# Reshaping a minibinder against a bacterial metallo-hydrolase

A tryptophan sits in a loop of this target, a bacterial MBL fold metallo-hydrolase. Its indole ring offers a partner both a broad, greasy face and an NH group that can donate a hydrogen bond. The design set against it was a 63-residue helical minibinder.

Target sequence: MFDFATPTINEITPDVFRIGCYAQGLDLQFNYFLVRDDAPLLFTTGFKSSFPLVHKAVAQVMDAADLRYIAFSHFESDECGALNQWLEVAPEAEPVCSLVSAMININDFAIRPPKGMVDGDQLNTGKYQYRFCSIAQLPHGWDAGLLYEQTQGTLFCSDLFHQGGNPDALTESDLSEQVLTAMQQMQAGPLADYMPYTNQTDRILNRLADLKPKTLAIMHGSSFTGNGEQAFRDLSTAMKTVFG

Starting binder: MELTEHQQESLVSQIDEWADNAQGRANPDVKRLVRLVAEDLEETGASEDLLRRSRKVQKRFFG

The two are predicted to dock like this:
């Protein structure tokens, strides 16, 4: 369906690999994050139709059969569309998602039961310990959650900090301009109001800022290393301006 | 799916918080979640505190 360029693979922080898939027709990157550890984890599955492409890229880093966790932020086709394909090639893997998503979607959708998580739950991959952060309706849907690696400060951000185009895999530069541009374009087009701003949005974003993440693993656009706290404070301000 | 007491507490608190949000009160997936949680609490014989809180939350979503 989409015309993807050859995937790029970058180790953006120790043991975290970004697989970047640029869709030329959409002028948009779809990124996947692979954690190399005793119990390896893939954050986001991608579209079902993208599975062969992403599977081949994962094989350059590790045997996909060794995956133990297939994680995603929320029930959407580019987040969990290939979930069952990954579960078939990785027989020991289990889905990892919010308990909300497990109850309303994944218990029915997945070929094996998910590990449904609530805010503050821990997931250990071996060397690394992840904290599950419930983010509810942010950016959209009511089942969203993120994983935060507590030692190196890596947050898997899903759709937060969305950027268009085909930027570099990792930057230390402030993302604020690119992120604001993308939000303004979304609000000006057919996806207006797709990302609701609610009485809880500021609190959720400030709680994520309080984690002081060093690396932001971003599903669309460049990943970021630097002052993640400030990035989230700036994001909260920008979202209030554009969607509030 | 059989929920632990920790999971029950977390979900009841979460949906109660969402009841303060008009978009949450109107959302069909959130409403379905409220029903699923209530069913689990009844089936597992949850604490009277959780059952009472769940009934109050249901009223906020369904009248």
């Amino acid at each position: 369906m989409f015309d993807f360029a050859t995937p790029t693979i970058n180790e953006i922080t120790p043991d975290v690999f970004r697989i970047g898939c640029y869709a030329q027709g959409l002028d948009l990157q779809f990124n996947y994050f692979l954690v190399r550890d005793d119990a390896p984890l893939l954050f986001t599955t991608g579209f079902k139709s993208s599975f062969p492409l992403v599977h081949k890229a994962v094989a350059q880093v590790m045997d996909a059969a060794d995956l133990r966790y297939i994680a995603f932020s929320h029930f959407e086709s580019d987040e969990c569309g290939a979930l069952n394909q990954w579960l078939e090639v990785a027989p020991e893997a289990e889905p990892v998602c919010s308990l909300v998503s497990a109850m309303i979607n994944i218990n029915d959708f997945a070929i094996r039961p998910p590990k449904g998580m609530v805010d503050g739950d821990q997931l250990n991959t071996g060397k690394y310990q992840y904290r599950f952060c419930s983010i509810a309706q942010l950016p959209h849907g009511w089942d969203a959650g993120l994983l935060y690696e507590q030692t190196q400060g890596t947050l898997f951000c899903s759709d937060l900090f969305h950027q268009g185009g085909n930027p570099d895999a990792l930057t230390e530069s402030d993302l604020s301009e690119q992120v604001l541009t993308a939000m303004q374009q979304m609000q000006a087009g057919p996806l207006a109001d797709y990302m609701p701003y609610t009485n809880q949005t500021d609190r959720i974003l400030n709680r994520l800022a309080d984690l002081k993440p060093k690396t932001l693993a971003i599903m669309h656009g460049s990943s970021f290393t630097g002052n993640g706290e400030q990035a989230f404070r700036d994001l909260s301000t920008a979202m209030k301006t554009v969607f509030g | 799916m059989e929920l632990t007491e920790h999971q029950q507490e977390s979900l009841v608190s979460q949906i109660d918080e969402w009841a303060d949000n008009a978009q949450g009160r109107a959302n069909p997936d959130v409403k379905r979640l409220v029903r699923l949680v209530a069913e689990d609490l009844e089936e597992t014989g949850a604490s009277e505190d959780l059952l009472r809180r769940s009934r109050k939350v249901q009223k906020r979503f369904f009248g």

Every structure and outcome here was predicted by a computer model, and none was measured.

The tryptophan was the target's W142, met in the starting design by binder residues W18, N21 and V30. Elsewhere in the site, a target helix displayed the hydrophobic L99, V100, M103 and I104, which the binder covered largely with leucines. A more polar stretch of the target ran from Y197 to R203. Each trial made one or two replacements in the current lead, meaning the best binder design so far.

## Trial 1: N27D

The replacement N27D, in the binder loop between helices 2 and 3, was expected to enhance affinity. The original asparagine had only grazed the target's W142, whereas the aspartate formed a hydrogen bond with it. The two side chains are almost the same size, but a carboxylate is the stronger acceptor, which probably suited the indole NH. Farther away, binder E17 gained a hydrogen bond to target Q200, and binder V37 met target M103. D27 was carried forward.

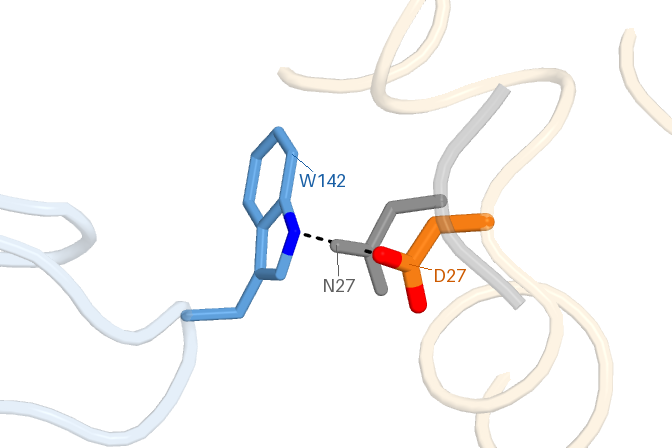
N27D beside the target's W142, with the old side chain in gray, the new one in orange and the target residue in blue. The close-ups each come from a single predicted structure, whose polar contacts are dashed; the description keeps to bonds found in a majority of the models.

## Trial 2: A22P and G24A

Two replacements in helix 2, A22P and G24A, brought a predicted gain. Glycine at position 24 had made only glancing contact with target W142, and alanine supplied a methyl group to rest against it. Position 22 went from no steady contact to a light touch on target N199. Nearby, binder N21 gained hydrogen bonds to target T198 and N199, and binder D20 gained a backbone hydrogen bond to N199.

Adding a proline and removing a glycine both restrict a backbone, so the pair may have steadied this segment as well as improving its fit. Their separate shares were unknown, and both joined the current lead.

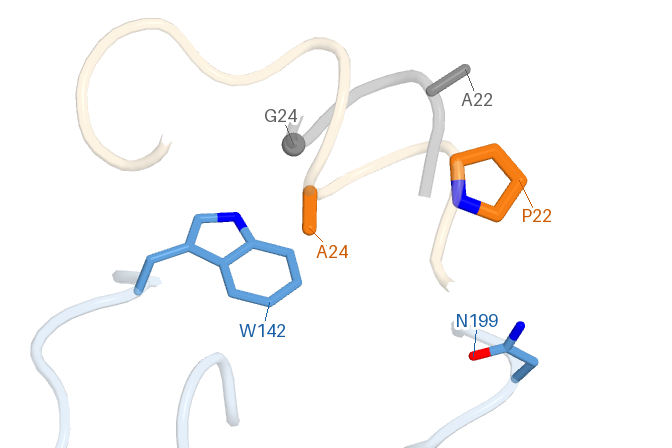
G24A and A22P, shown with target residues W142 and N199.

## Trial 3: D16T and L33M

With D16T in helix 1 and L33M in helix 3, the design was more likely to bind, by the model. Position 16 had no lasting contact with the target before or after. M33 lay against target V100, M103 and I104, just as the leucine had. Binder W18 regained a contact with V100 that had lapsed in the previous trial, while binder N21 lost its hydrogen bond to target N199.

Flexible methionine may have fitted the hydrophobic patch more comfortably, but the contacts did not reveal which replacement mattered. Both were kept.

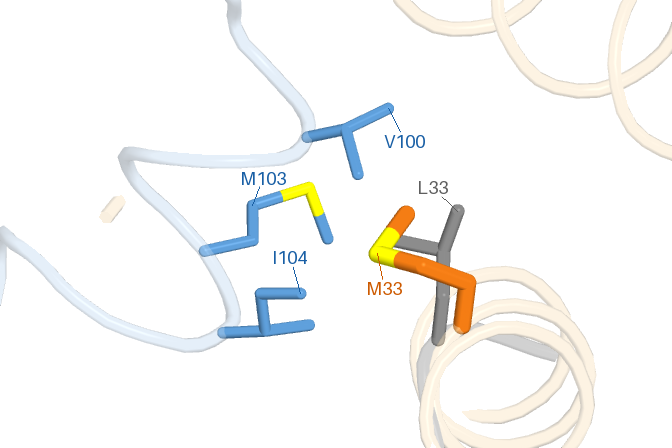
L33M with the target's V100, M103 and I104.

## Trial 4: N21S and D27M

Pairing the loop replacements N21S and D27M produced a large predicted loss. In the current lead, N21 hydrogen-bonded to target T198 and Q200 and lay against N199 and Q200. The shorter serine merely brushed W142, T198 and N199. Methionine at position 27 stayed against target W142 but gave up the hydrogen bond that aspartate had made. Polar contacts thus disappeared at both positions, and either could have contributed. Neither replacement was kept.

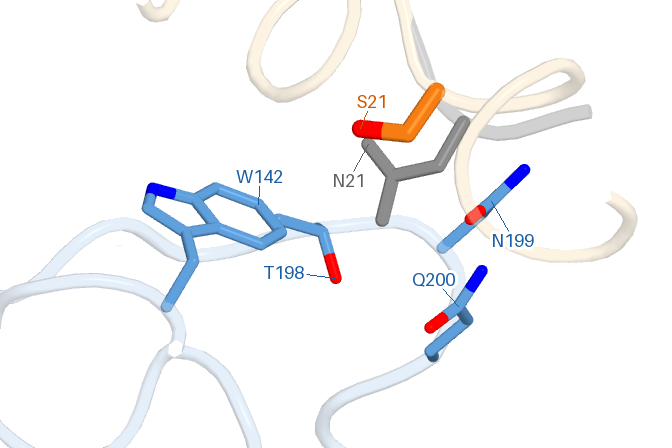
N21S among target residues W142, T198, N199 and Q200.

## Trial 5: N21I and M33L

Predicted affinity was about the same after N21I in the loop and M33L, which restored the original leucine in helix 3. Isoleucine could not form the asparagine's side-chain hydrogen bonds, but it settled against target W142, T198 and Q200. L33 covered the same target residues as methionine, although binder W18 again lost touch with target V100.

Nonpolar contact may have compensated for hydrogen bonding at position 21, though opposing effects of the two replacements could also have cancelled. The current lead stayed as it was.

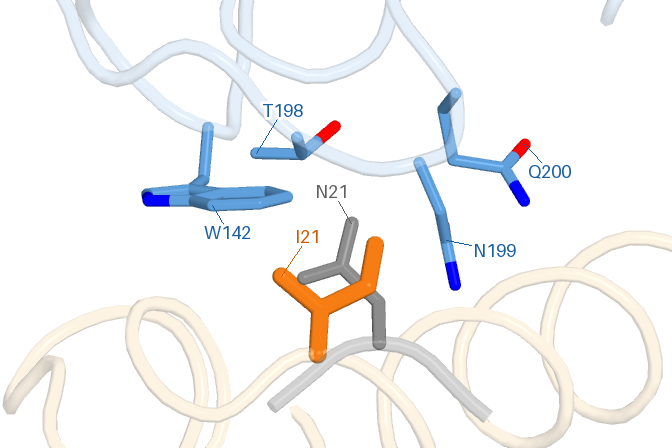
N21I and the target's W142, T198, N199 and Q200.

## Trial 6: L3Q and S10F

Together, L3Q near the binder's N terminus and S10F in helix 1 were expected to reduce affinity sharply. L3 had rested on target L99 and M103, while the polar glutamine found no steady partner. F10 kept the serine's contact with target V118 and extended to D119 and S134, but binder Q14 lost its hydrogen bond to S134.

Removing a leucine from the hydrophobic patch was one plausible cost, and crowding by the new ring was another. The pair was dropped.

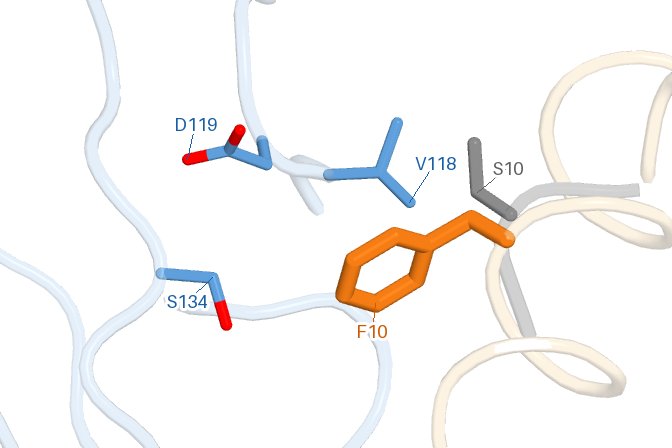
S10F with target residues V118, D119 and S134.

## Trial 7: L36W

The single replacement L36W in helix 3 made the design less likely to bind, by the model. Leucine had sat against target M103, and the tryptophan lay against I104 instead. The changes reached helix 1, where binder H6 lost its contact with target V118 and its hydrogen bond to D121, and binder Q14 lost its bond to target S134. This suggested that the bulky ring shifted how the binder sat on the target. L36 was retained.

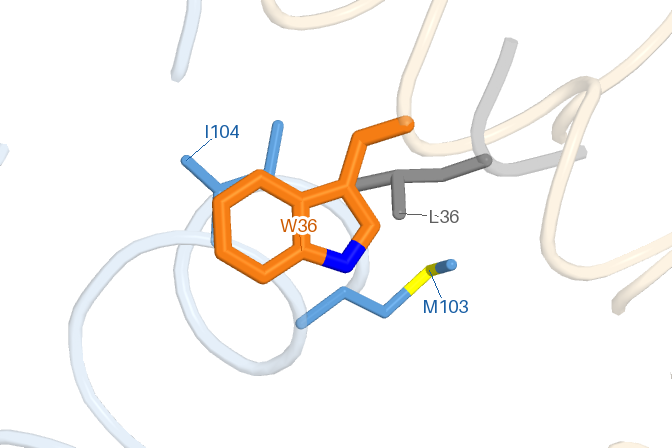
L36W next to the target's M103 and I104.

## Trial 8: L11I and D29E

A predicted loss followed L11I in helix 1 and D29E in helix 3. I11 kept the leucine's contacts with target L99 and M103 and added V100. D29 had leaned on target I104, but the longer glutamate only skimmed N105. Binder H6 and Q14 again lost their hydrogen bonds to the target.

Both replacements preserved chemical character, so altered branching or length was the likelier cause, although the trial could not separate them. Neither went forward.

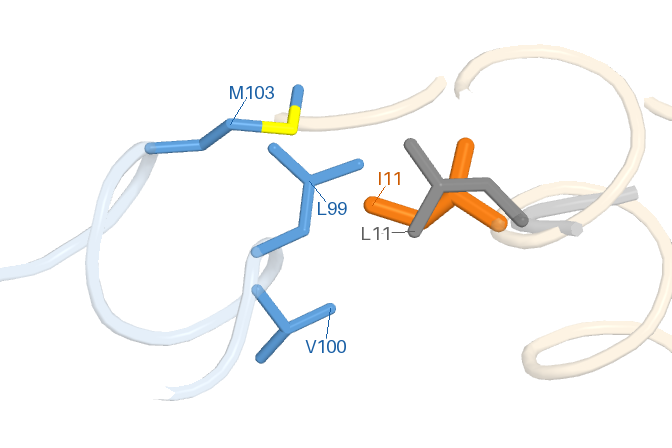
L11I alongside target residues L99, V100 and M103.

## Trial 9: N21Q and Q23R

Combining N21Q in the loop with Q23R in helix 2 was expected to reduce affinity. Q21, longer than asparagine by one methylene, still touched target T198 but hydrogen-bonded to Q137 in place of T198 and Q200. Binder Q23 had bonded to the backbone of target Y197 and rested on T198, whereas arginine made only faint contact with Q137, W142 and P196. The backbone bond between binder D20 and target N199 also went.

The longer side chains seemed to fit this target loop less well, and the current lead was unchanged.

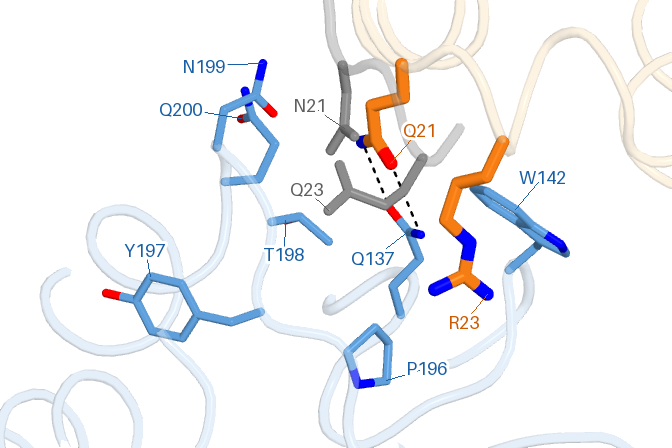
N21Q and Q23R with the target's Q137, W142, P196, Y197, T198, N199 and Q200.

## Trial 10: N21S and R32K

The model judged binding less likely with N21S in the loop and R32K in helix 3. Lysine preserved the arginine's contact with target I104, including the hydrogen bond to its backbone. Serine lost the asparagine's hydrogen bonds and only grazed target W142 and N199. The bonds from binder Q23 to target Y197 and from binder D27 to target W142 vanished too.

That pattern pointed toward the serine, without clearing the lysine. Both were discarded.

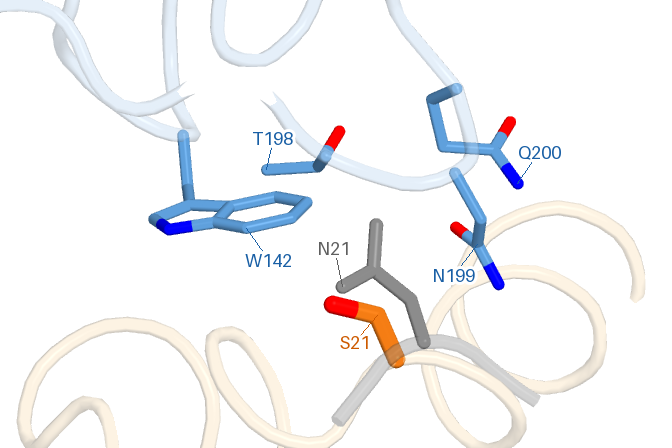
N21S, drawn with target residues W142, T198, N199 and Q200.

## Trial 11: D20L and N21S

D20L, at the end of helix 1, and the adjacent N21S gave a large predicted loss. L20 kept the backbone hydrogen bond to target N199, while S21 once more made only weak contact with W142, T198 and N199.

Serine had now accompanied a predicted loss with three different partners, which suggested that it was too small for this position, though it had not been tested alone. Removing the charge at position 20 may have added a cost that the contacts did not show. The current lead kept D20 and N21.

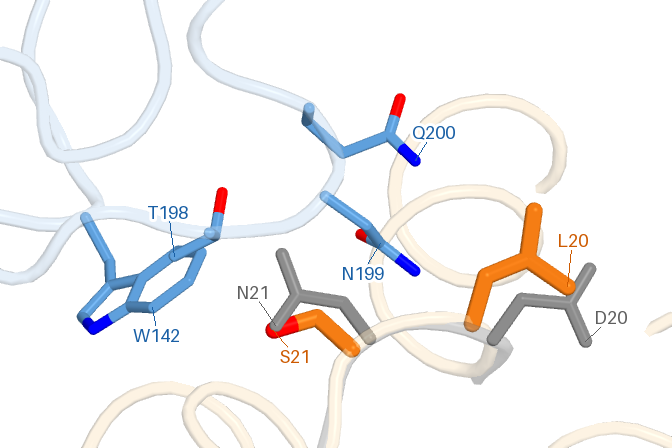
N21S and D20L near the target's W142, T198, N199 and Q200.

## Trial 12: A24S

On its own, A24S in helix 2 was expected to reduce affinity greatly. Serine lay against target W142 as alanine had, and the shifts elsewhere were modest, such as binder N21 moving its close contact from target N199 to T198. The contacts did not explain so large an effect. One possibility was that a hydroxyl pressed against the indole gave up water without gaining a hydrogen bond in return. Alanine stayed.

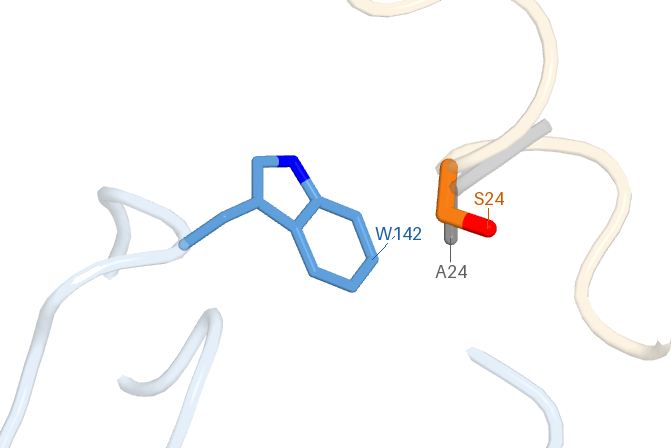
A24S beside target residue W142.

## Trial 13: E17L

The helix 1 replacement E17L left the design far less likely to bind, by the model. Glutamate had formed a salt bridge with target R203, which an uncharged leucine could not reproduce. L17 made a backbone hydrogen bond to target Q200 instead, while binder W18 lost contact with target A136 and binder Q14 lost its bond to S134. The missing charge pair was the simplest explanation, and E17 was retained.

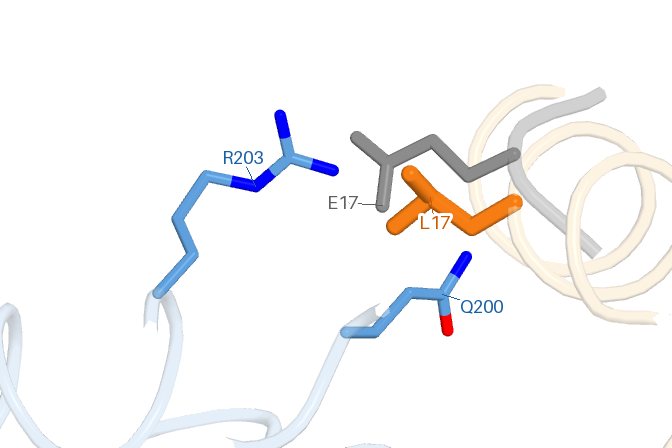
E17L with the target's Q200 and R203.

## Trial 14: N21F and Q23E

A large predicted loss came with N21F in the loop and Q23E in helix 2. Phenylalanine still lay against target N199 and Q200, but without the asparagine's hydrogen bonds. E23 left target Y197 and T198 for W142, and binder D20 lost its backbone bond to N199.

The binder thus shed its hydrogen bonds along this target loop, and the new contacts apparently did not compensate. Either the ring's bulk or the added charge could have been responsible, and the pair was rejected.

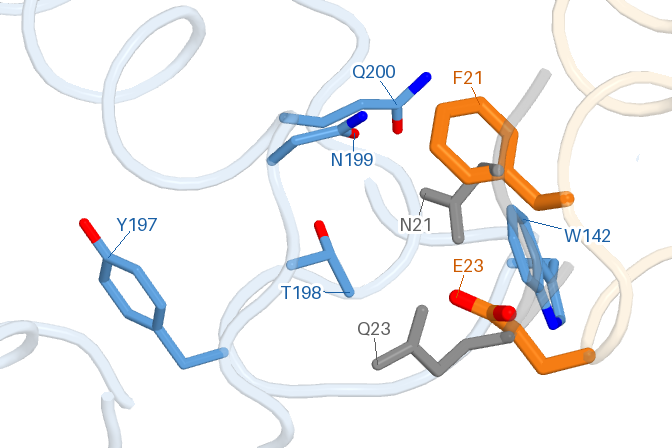
N21F and Q23E among target residues W142, Y197, T198, N199 and Q200.

## Trial 15: E17F and A24R

E17F in helix 1 and A24R in helix 2 were together expected to reduce affinity severely. The model could not place this binder reliably, so its contacts could not be interpreted. In the current lead, E17 had paired with target R203 and A24 had nestled against W142. Losing that salt bridge and putting a long, charged side chain where a methyl had fitted were both plausible causes. Neither replacement was adopted.

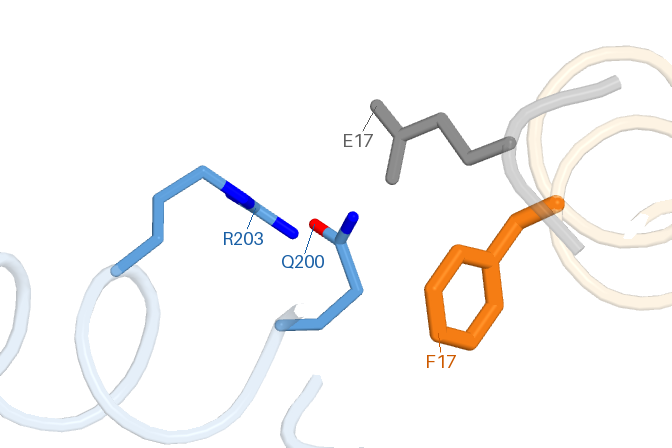
E17F, shown with target residues Q200 and R203.

## Trial 16: Q23F

Q23F in helix 2 left predicted affinity essentially unchanged. Phenylalanine gave up the glutamine's hydrogen bond to the backbone of target Y197, kept contact with T198, and added W142 and P196. Aromatic rings often sit well against tryptophan and proline, so the new contacts may have offset the lost bond. The current lead kept Q23.

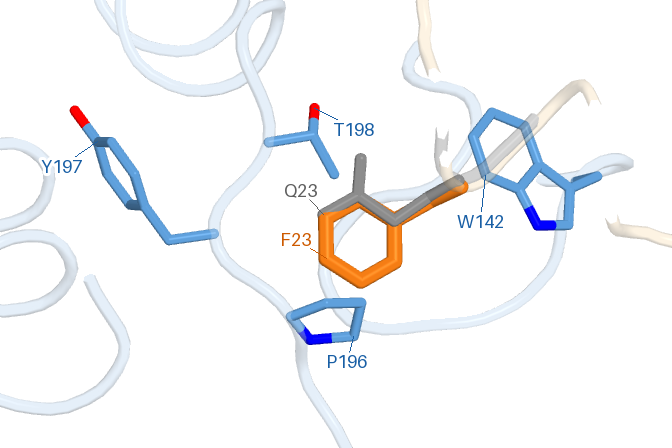
Q23F with the target's W142, P196, Y197 and T198.

## The final design: D16T, A22P, G24A, N27D and L33M

The best design overall emerged from trial 3, and the model rated it far more likely to bind than the starting sequence. Its interface was predicted with confidence.

Final binder: MELTEHQQESLVSQITEWADNPQARADPDVKRMVRLVAEDLEETGASEDLLRRSRKVQKRFFG

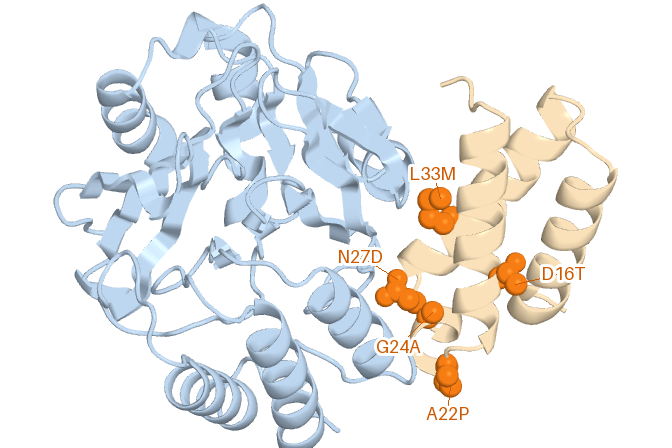
The whole final complex, with the target in pale blue, the binder in pale orange and the side chains that differ from the start as orange spheres.

## What this target wants from a binder

Around target W142, the predictions favored a hydrogen-bond acceptor and a snug nonpolar surface. Aspartate outperformed asparagine at binder position 27, and alanine far outperformed serine at 24, each in a single replacement. Binder W18 and V30 also touched this tryptophan but were never varied, and P22 arrived only alongside A24.

Along the target's polar stretch, the model favored glutamate at binder position 17, opposite R203. Asparagine suited position 21, where isoleucine was tolerated in one pairing, while serine, glutamine and phenylalanine appeared only in pairs with predicted losses. Position 23 accepted glutamine or phenylalanine, but pairs that put a charge there fared worse.

On the target's hydrophobic helix, the predictions favored medium-sized nonpolar side chains: leucine at binder positions 3, 11 and 36, and methionine or perhaps leucine at 33. Of these, only position 36 was tested alone. The clearest things to avoid, by the model, were tryptophan at 36, a hydroxyl at 24 and a hydrophobic residue in place of the glutamate at 17.